A tryptophan on a helix, with arginines close by, is the landmark of this site on a PRELI/MSF1 domain-containing protein from Clavicipitaceae. The binder is a 64-residue minibinder.

Target sequence: MKVFSNSVTYNYSWDEVSTANWRKYGPWNNKSEHVIAVDTLSREVDPKTGILRTERLITCKQTAPDWIKTLMGTSMDVSYVFEASYVDPSNKTLTMVSQNLTWNNLVNVQEEVIYKPMGEHQTQFVQSARITALCGGWQRIKNSIEDTLVTRFKENAVKGREGFERVLEMSRIVFAEEKARQRQLM

Starting binder: MEKVIVLYAKFRRSRGGKGDESLEIKLPSHIPPYIRRFYYLILLQEAESYDDGDYEVRIYEELE

Structure prediction before any mutation:
Amino acid sequence: MKVFSNSVTYNYSWDEVSTANWRKYGPWNNKSEHVIAVDTLSREVDPKTGILRTERLITCKQTAPDWIKTLMGTSMDVSYVFEASYVDPSNKTLTMVSQNLTWNNLVNVQEEVIYKPMGEHQTQFVQSARITALCGGWQRIKNSIEDTLVTRFKENAVKGREGFERVLEMSRIVFAEEKARQRQLM
Amino acid sequence: MEKVIVLYAKFRRSRGGKGDESLEIKLPSHIPPYIRRFYYLILLQEAESYDDGDYEVRIYEELE
């Protein structure tokens, strides 16, 4: 098992970040081209807590190196990821947990992302991913698969930050106008 | 019977396939109004991702 960990501070309020999250697969984010389909499977509010739970199926271009595909005996050109997200406006927490659906008998990838406020105008992003090769074989091959996927998380974290920063920047005026409209209706 | 607040959005599918996507959030009426306003904003953000003028976002009550 290998673990990837990452933390980023965005200079935007939690309200800005947590609402802009739902634009991350839109046209403003040019760093998400590997995502080719997003399907909302369910969206429900817990009547006791008010927490919004959303389930998504995310279809991505398969980016595993050819040597890994050959070792695993598969020619799939897409991968499927299940994502469950929890929006809690009362505690100002956005949590997303993800797991791979493709190749899940050969490798397990579990990711957790948490957004929490860091003061009035900043939001902390905390990401962890656990990667475990489950395939039979030599420990060196398992370690190489896990190391390759950790490297991909590192590369994708840079792209993910860049893409989401653009989404936040471009959405700031629209967000401010919408919040002003809501205050007038109160 | 309790009234529920329904937040509804219909908009062009952002990724994969063609046509429209319809999303719905049902809230018991006792949920604080600031929470429903926050979820309205989330749906609005999703619907405006492809601003082609064909999206709809609304809020209404129904009995359950």

Every structure and outcome here is a computed prediction, untested in the lab.

The binder lays its helix against that tryptophan, target W22, while a strand runs past target T40, R43 and V45. Each trial makes swaps in the template, meaning the best design so far. Swapped residues always belong to the binder, and the partners they touch to the target.

## Trial 1: L23->A + I35->L

L23 on the strand rests against target T40, and I35 on the helix against P89. The variant is a much poorer predicted binder. L35 still meets P89, but A23 only grazes R43, and binder H30 and Y34 lose their hydrogen bonds. Lost bulk may loosen the strand, though either swap could be responsible.

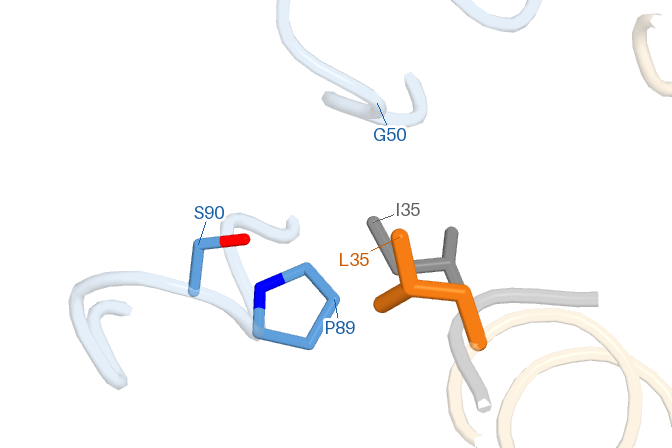
I35->L near target G50, P89 and S90, with the old side chain gray, the new one orange and target residues blue. Dashes in these pictures mark polar contacts in a single prediction; the text counts only contacts that most of the models share.

## Trial 2: R15->K + Y39->F

Loop residue R15 hydrogen-bonds to target Y25, S32 and V35. Helix residue Y39 sits among V45, L52, V87 and P89, bonding to nearby backbone. Predicted binding is about the same, so the template stays. K15 keeps the Y25 and V35 bonds. F39 keeps only the nonpolar contacts, suggesting that the ring matters more than the hydroxyl.

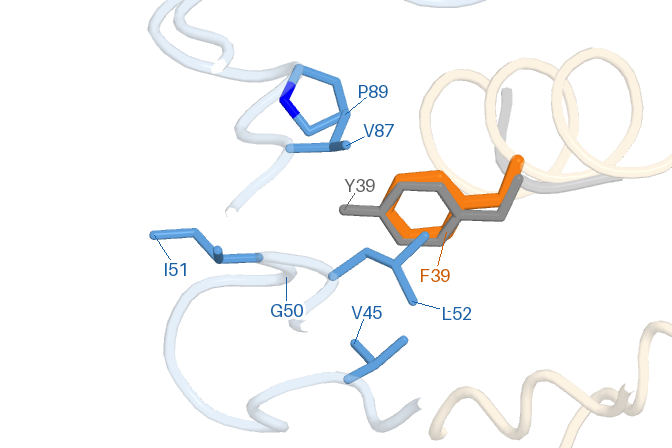
Y39->F among target V45, L52, V87 and P89.

## Trial 3: I31->V + F38->I

I31, in a loop, brushes target P47 and G50, while F38 on the helix touches W14, D15, T19, V87 and P89. This makes a comparable predicted binder, and neither swap is kept. V31 has no stable partner. I38 retains D15, T19 and P89, so a smaller hydrophobic side chain may suffice.

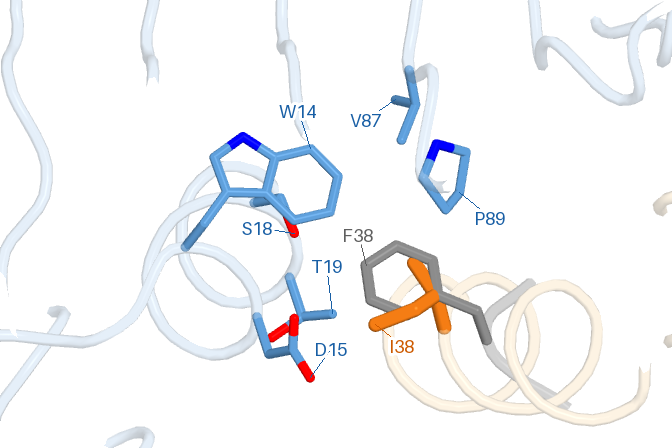
F38->I beside target W14, D15, T19, V87 and P89.

## Trial 4: R15->K + Q45->N

R15 bonds to target Y25, S32 and V35, and helix residue Q45 lies against T19 and hydrogen-bonds to R23. The result is a better predicted binder, and both swaps enter the template. K15 has no steady contact here, while the shorter N45 keeps the R23 bond and adds one to the T19 backbone. That is a plausible source of the gain, although N45 is not tried alone.

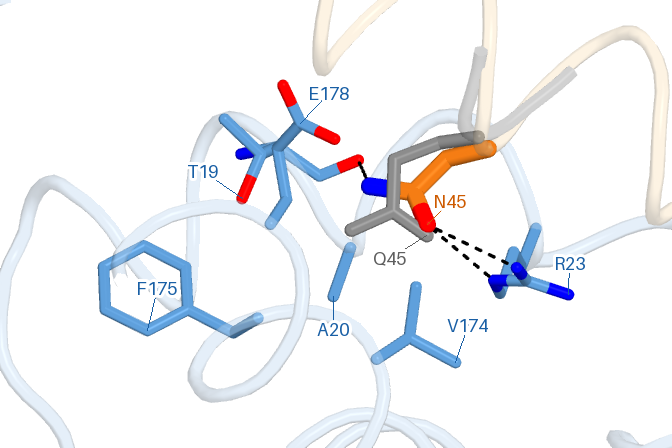
Q45->N with target T19, R23 and E178.

## Trial 5: L23->F + L27->E + Y40->A + E46->A

On the strand, L23 and L27 touch target T40 and V45. On the helix, Y40 meets E178 and R181, and E46 lies against W22 while pairing with R43. This variant is a far poorer predicted binder, with no reliable bound arrangement. Removing a salt bridge and nonpolar contacts together may be too much.

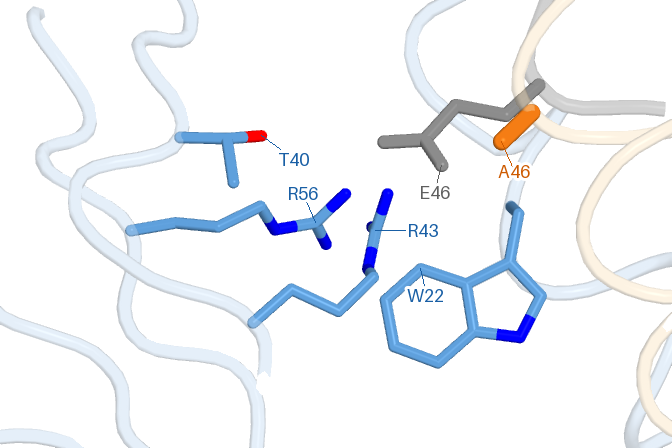
E46->A with target W22, T40, R43 and R56.

## Trial 6: I31->E + Y39->Q + L44->W + N45->A

I31 skims the target's P47 loop, Y39 fills the patch around L52 and V87, helix residue L44 touches E178, and N45 bonds to T19 and R23. A much poorer predicted binder results, and it cannot be placed with confidence. Polar glutamine in a nonpolar patch is one suspect among several.

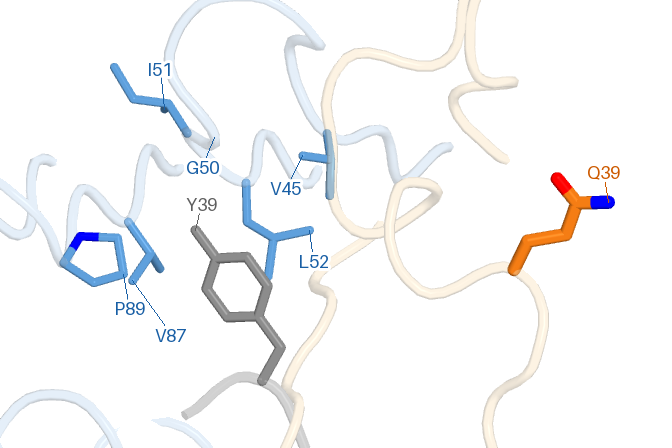
Y39->Q, laid onto the earlier design's pose, among target V45, L52, V87 and P89.

## Trial 7: L23->T + I42->W

L23 contacts target T40, and I42 on the helix nestles between T19, W22 and V87. The pair gives a far poorer predicted binder with no dependable placement. Tryptophan may be too large for the space beside W22, though the strand swap could contribute.

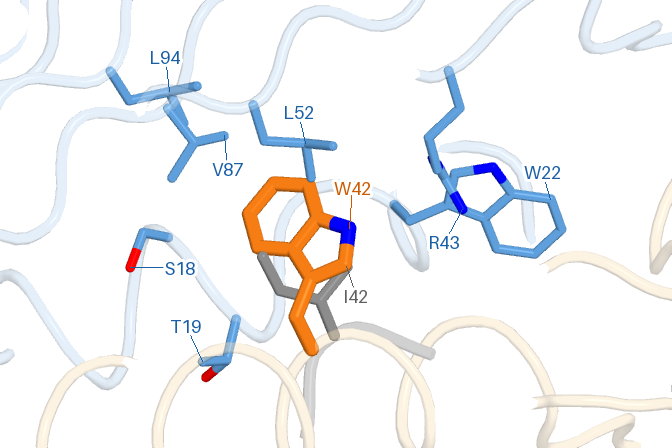
I42->W beside target T19, W22, L52 and V87.

## Trial 8: Y34->H + E46->I

Helix residue Y34 hydrogen-bonds to target S90, and E46 touches W22 and forms a salt bridge with R43. The design is a much poorer predicted binder. H34 finds no lasting partner, and I46 keeps W22 but cannot pair with arginine. Losing these polar links probably outweighs the retained packing.

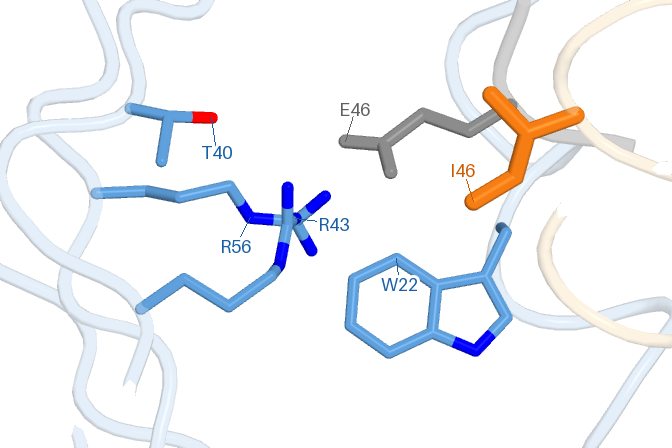
E46->I with target W22, R43 and R56.

## Trial 9: I25->Q + Y34->V

Strand residue I25 leans on target R43 and L52, while Y34 bonds to S90. Swapping both yields a far poorer predicted binder. Q25 moves to E44 and V45, bonding to the latter's backbone, and V34 makes no stable contact. Binder H30 also loses its P47 bond, suggesting a shift that the new bond cannot repay.

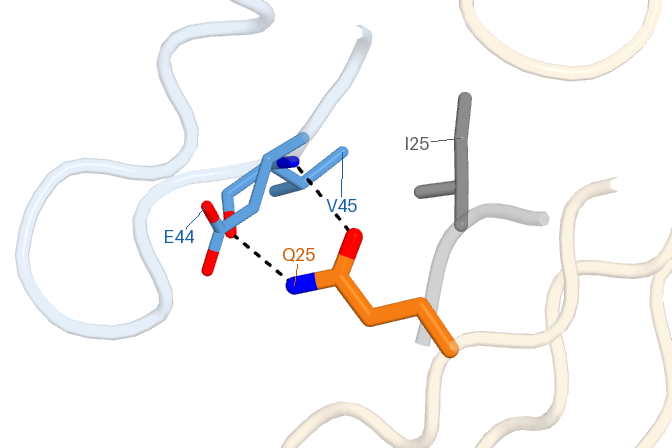
I25->Q near target E44 and V45, with the old binder laid onto the new pose.

## Trial 10: L23->Q + I31->Y + R37->Q + E48->I

L23 touches target T40, I31 grazes the P47 loop, helix residue R37 meets Q182, and loop residue E48 pairs with R23. The combination is a poorer predicted binder. Yet Q23 bonds to T40 and R43, Y31 bonds to the backbone around P47, and Q37 keeps Q182. I48 touches R23 and V174 without a salt bridge. New hydrogen bonds must displace water, so they may not offset what is lost.

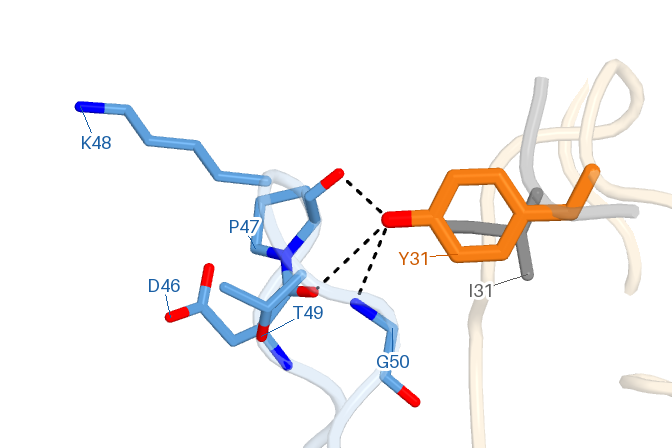
I31->Y with target D46, P47 and G50.

## Trial 11: Y40->Q + E46->H

Y40 lies against target E178 and R181, and E46 engages W22 and R43. The outcome is a poorer predicted binder. Q40 only brushes Q182, while H46 keeps W22 and hydrogen-bonds to R43. That bond may be a weak substitute for a charge pair, and the lost ring could matter too.

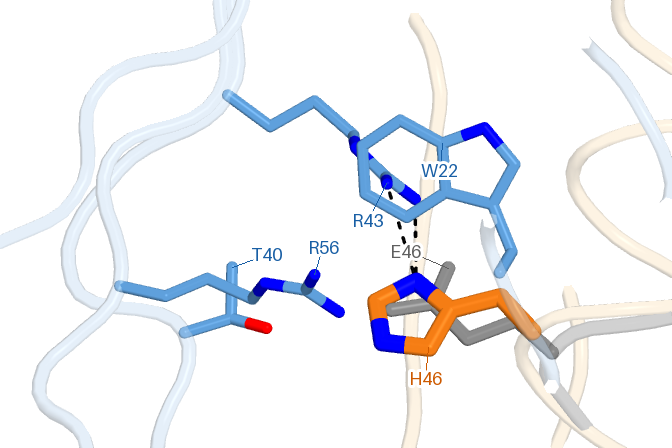
E46->H beside target W22, R43 and R56.

## Trial 12: F38->N + N45->S

F38 spans target W14, D15, S18, T19, V87 and P89, and N45 bonds to T19 and R23. Compared with the template, this is a poorer predicted binder. N38 bonds to S18 but otherwise keeps only P89, and S45 touches R23 without bonding. Both side chains seem too small for their jobs.

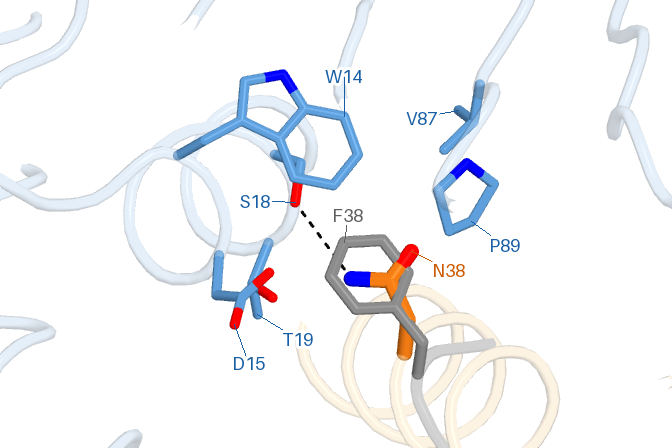
F38->N among target W14, S18, V87 and P89.

## Trial 13: L27->E + I42->Y

L27 covers target V45, and I42 sits between T19, W22 and V87. The variant comes out a much poorer predicted binder, its position on the target uncertain. Crowding at binder position 42 would fit trial 7, and a misplaced charge at 27 would fit trial 5, but neither is isolated.

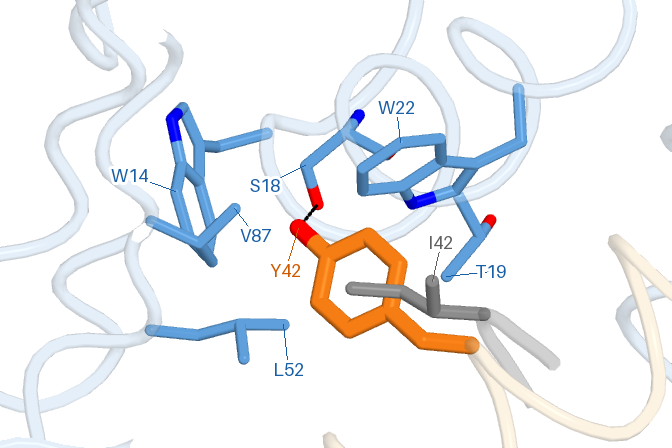
I42->Y with target T19, W22, L52 and V87.

## Trial 14: F38->N + L41->K

F38 covers the surface from target W14 to P89, and helix residue L41 touches T19, F175 and E178. These swaps make a poorer predicted binder. N38 again meets only S18 and P89. K41 keeps just T19 and forms no salt bridge with E178. Reduced hydrophobic contact is the likely cost.

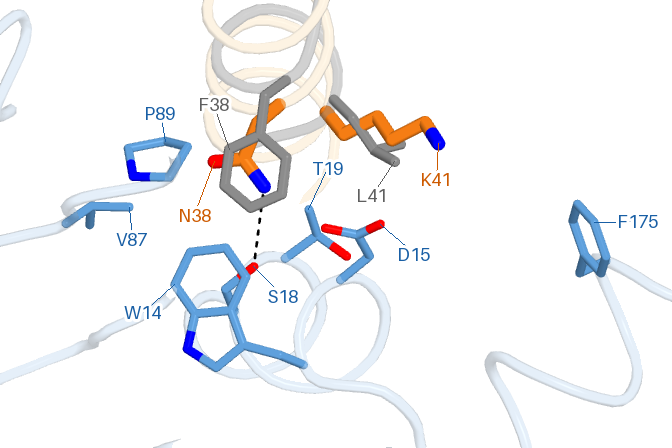
F38->N + L41->K with target S18, T19, P89 and F175.

## Trial 15: R13->F + K26->N

Loop residue R13 bonds to the backbone of target V38, while K26 on the strand hardly reaches V45. This version is a poorer predicted binder. N26 remains marginal and F13 has no steady partner. The lost arginine bond may explain it, even though binder K15 gains bonds to Y25 and S32.

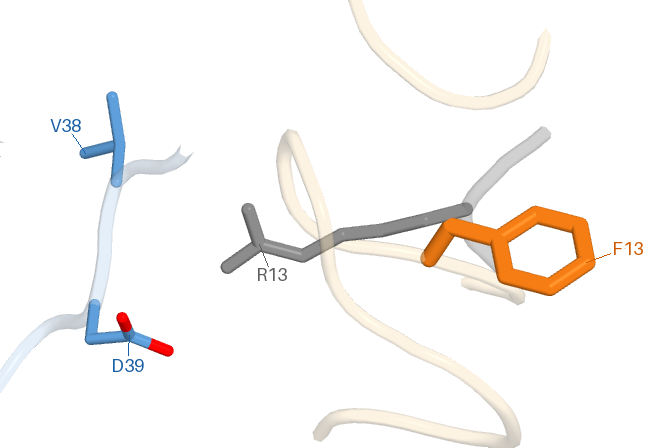
R13->F near target V38 and D39.

## Trial 16: H30->I + E48->Y

H30, in a loop, bonds to the backbone of target P47, and E48 pairs with R23. Replacing them produces a far poorer predicted binder. I30 loses steady contact, Y48 rests on R23 and W28, and binder L41 and N45 lose links to T19. Extra aromatic contact apparently cannot make up for the missing polar interactions.

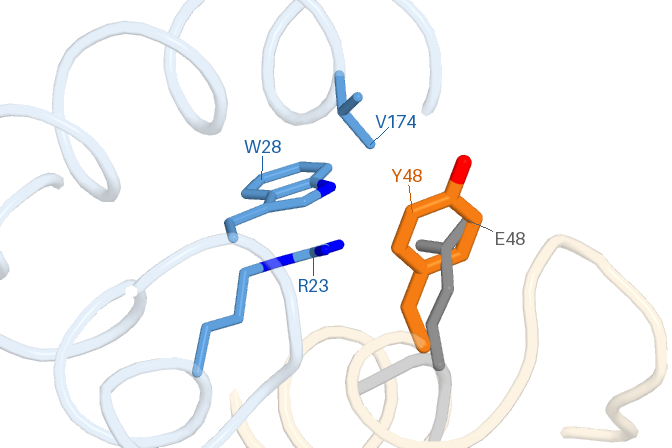
E48->Y with target R23, W28 and V174.

## Trial 17: P33->E + Y40->F + E48->Q + S49->D

P33, early in the helix, has no stable contact. Y40 touches target E178 and R181, and loop residues E48 and S49 meet R23, the former through a salt bridge. The variant is a better predicted binder and becomes the template.

F40 now lies against target Q182, L185 and M186, a more hydrophobic surface that should suit a ring without a hydroxyl. Q48 bonds to E178 and R181, as an amide can both donate and accept. D49 skims Y25, G26 and P27, and E33 stays unengaged. Credit belongs to the set.

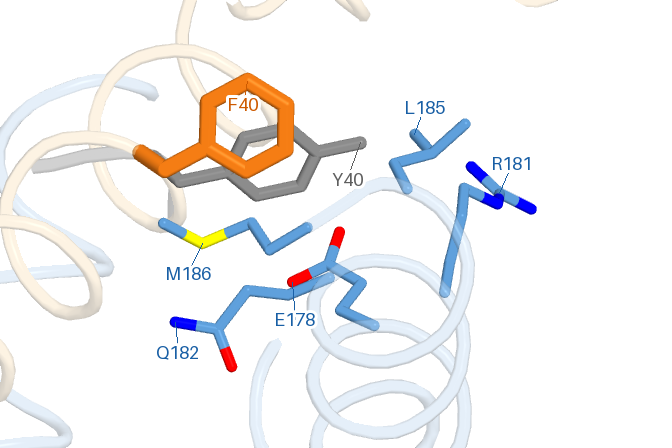
Y40->F with target E178, R181, Q182, L185 and M186.

## Trial 18: Q48->E + D49->A

Q48 bridges target E178 and R181, and D49 lightly touches the Y25 loop. The result is a poorer predicted binder, so the template stands. E48 forms a salt bridge with R181 but sits close to the negative E178, while A49 touches R23. Repulsion may outweigh the new pairing, though the alanine could share the blame.

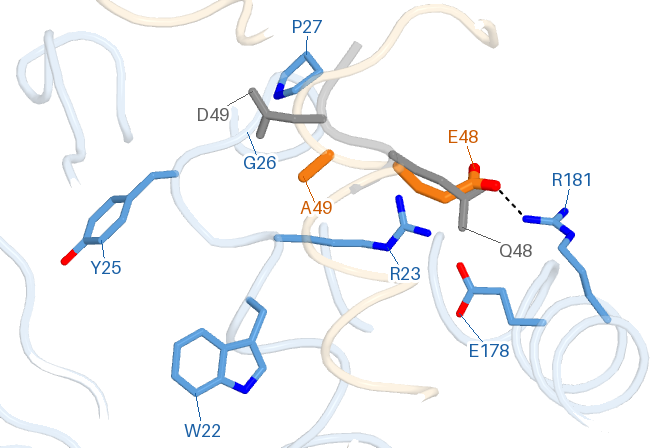
Q48->E + D49->A with target R23, Y25, E178 and R181.

## What the predictions favor

The best design overall comes from trial 17 and carries R15->K + P33->E + Y40->F + Q45->N + E48->Q + S49->D. It is a better predicted binder than the start, with a confidently modelled interface.

Final binder: MEKVIVLYAKFRRSKGGKGDESLEIKLPSHIPEYIRRFYFLILLNEAQDYDDGDYEVRIYEELE

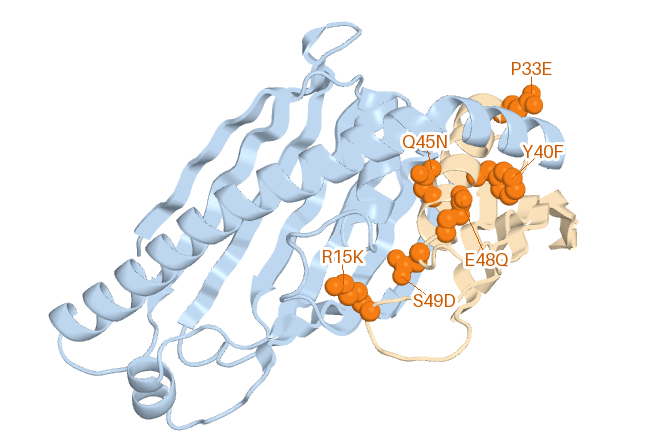
The final complex, with the target pale blue, the binder pale orange and side chains changed from the start as orange spheres.

The predictions favor a hydrophobic helix face: binder F38 by target W14 and P89, a ring at 39 by L52 and V87, F40 by L185 and M186, L41 by F175, and a compact I42 beside W22. Isoleucine at 38 and phenylalanine at 39 appear tolerated. On the strand, they favor aliphatic residues at binder positions 23, 25 and 27.

Around that core they favor matched polar groups: binder E46 for target R43 and R56, N45 for R23, Q48 between E178 and R181, H30 for the P47 backbone, Y34 for S90, and R13 near V38.

Because the swaps come in groups, the warnings are inferences. The predictions argue against large aromatics at binder position 42, polar or charged replacements in the hydrophobic face and strand, removing the acid at 46, and trading the surrounding polar groups for nonpolar bulk.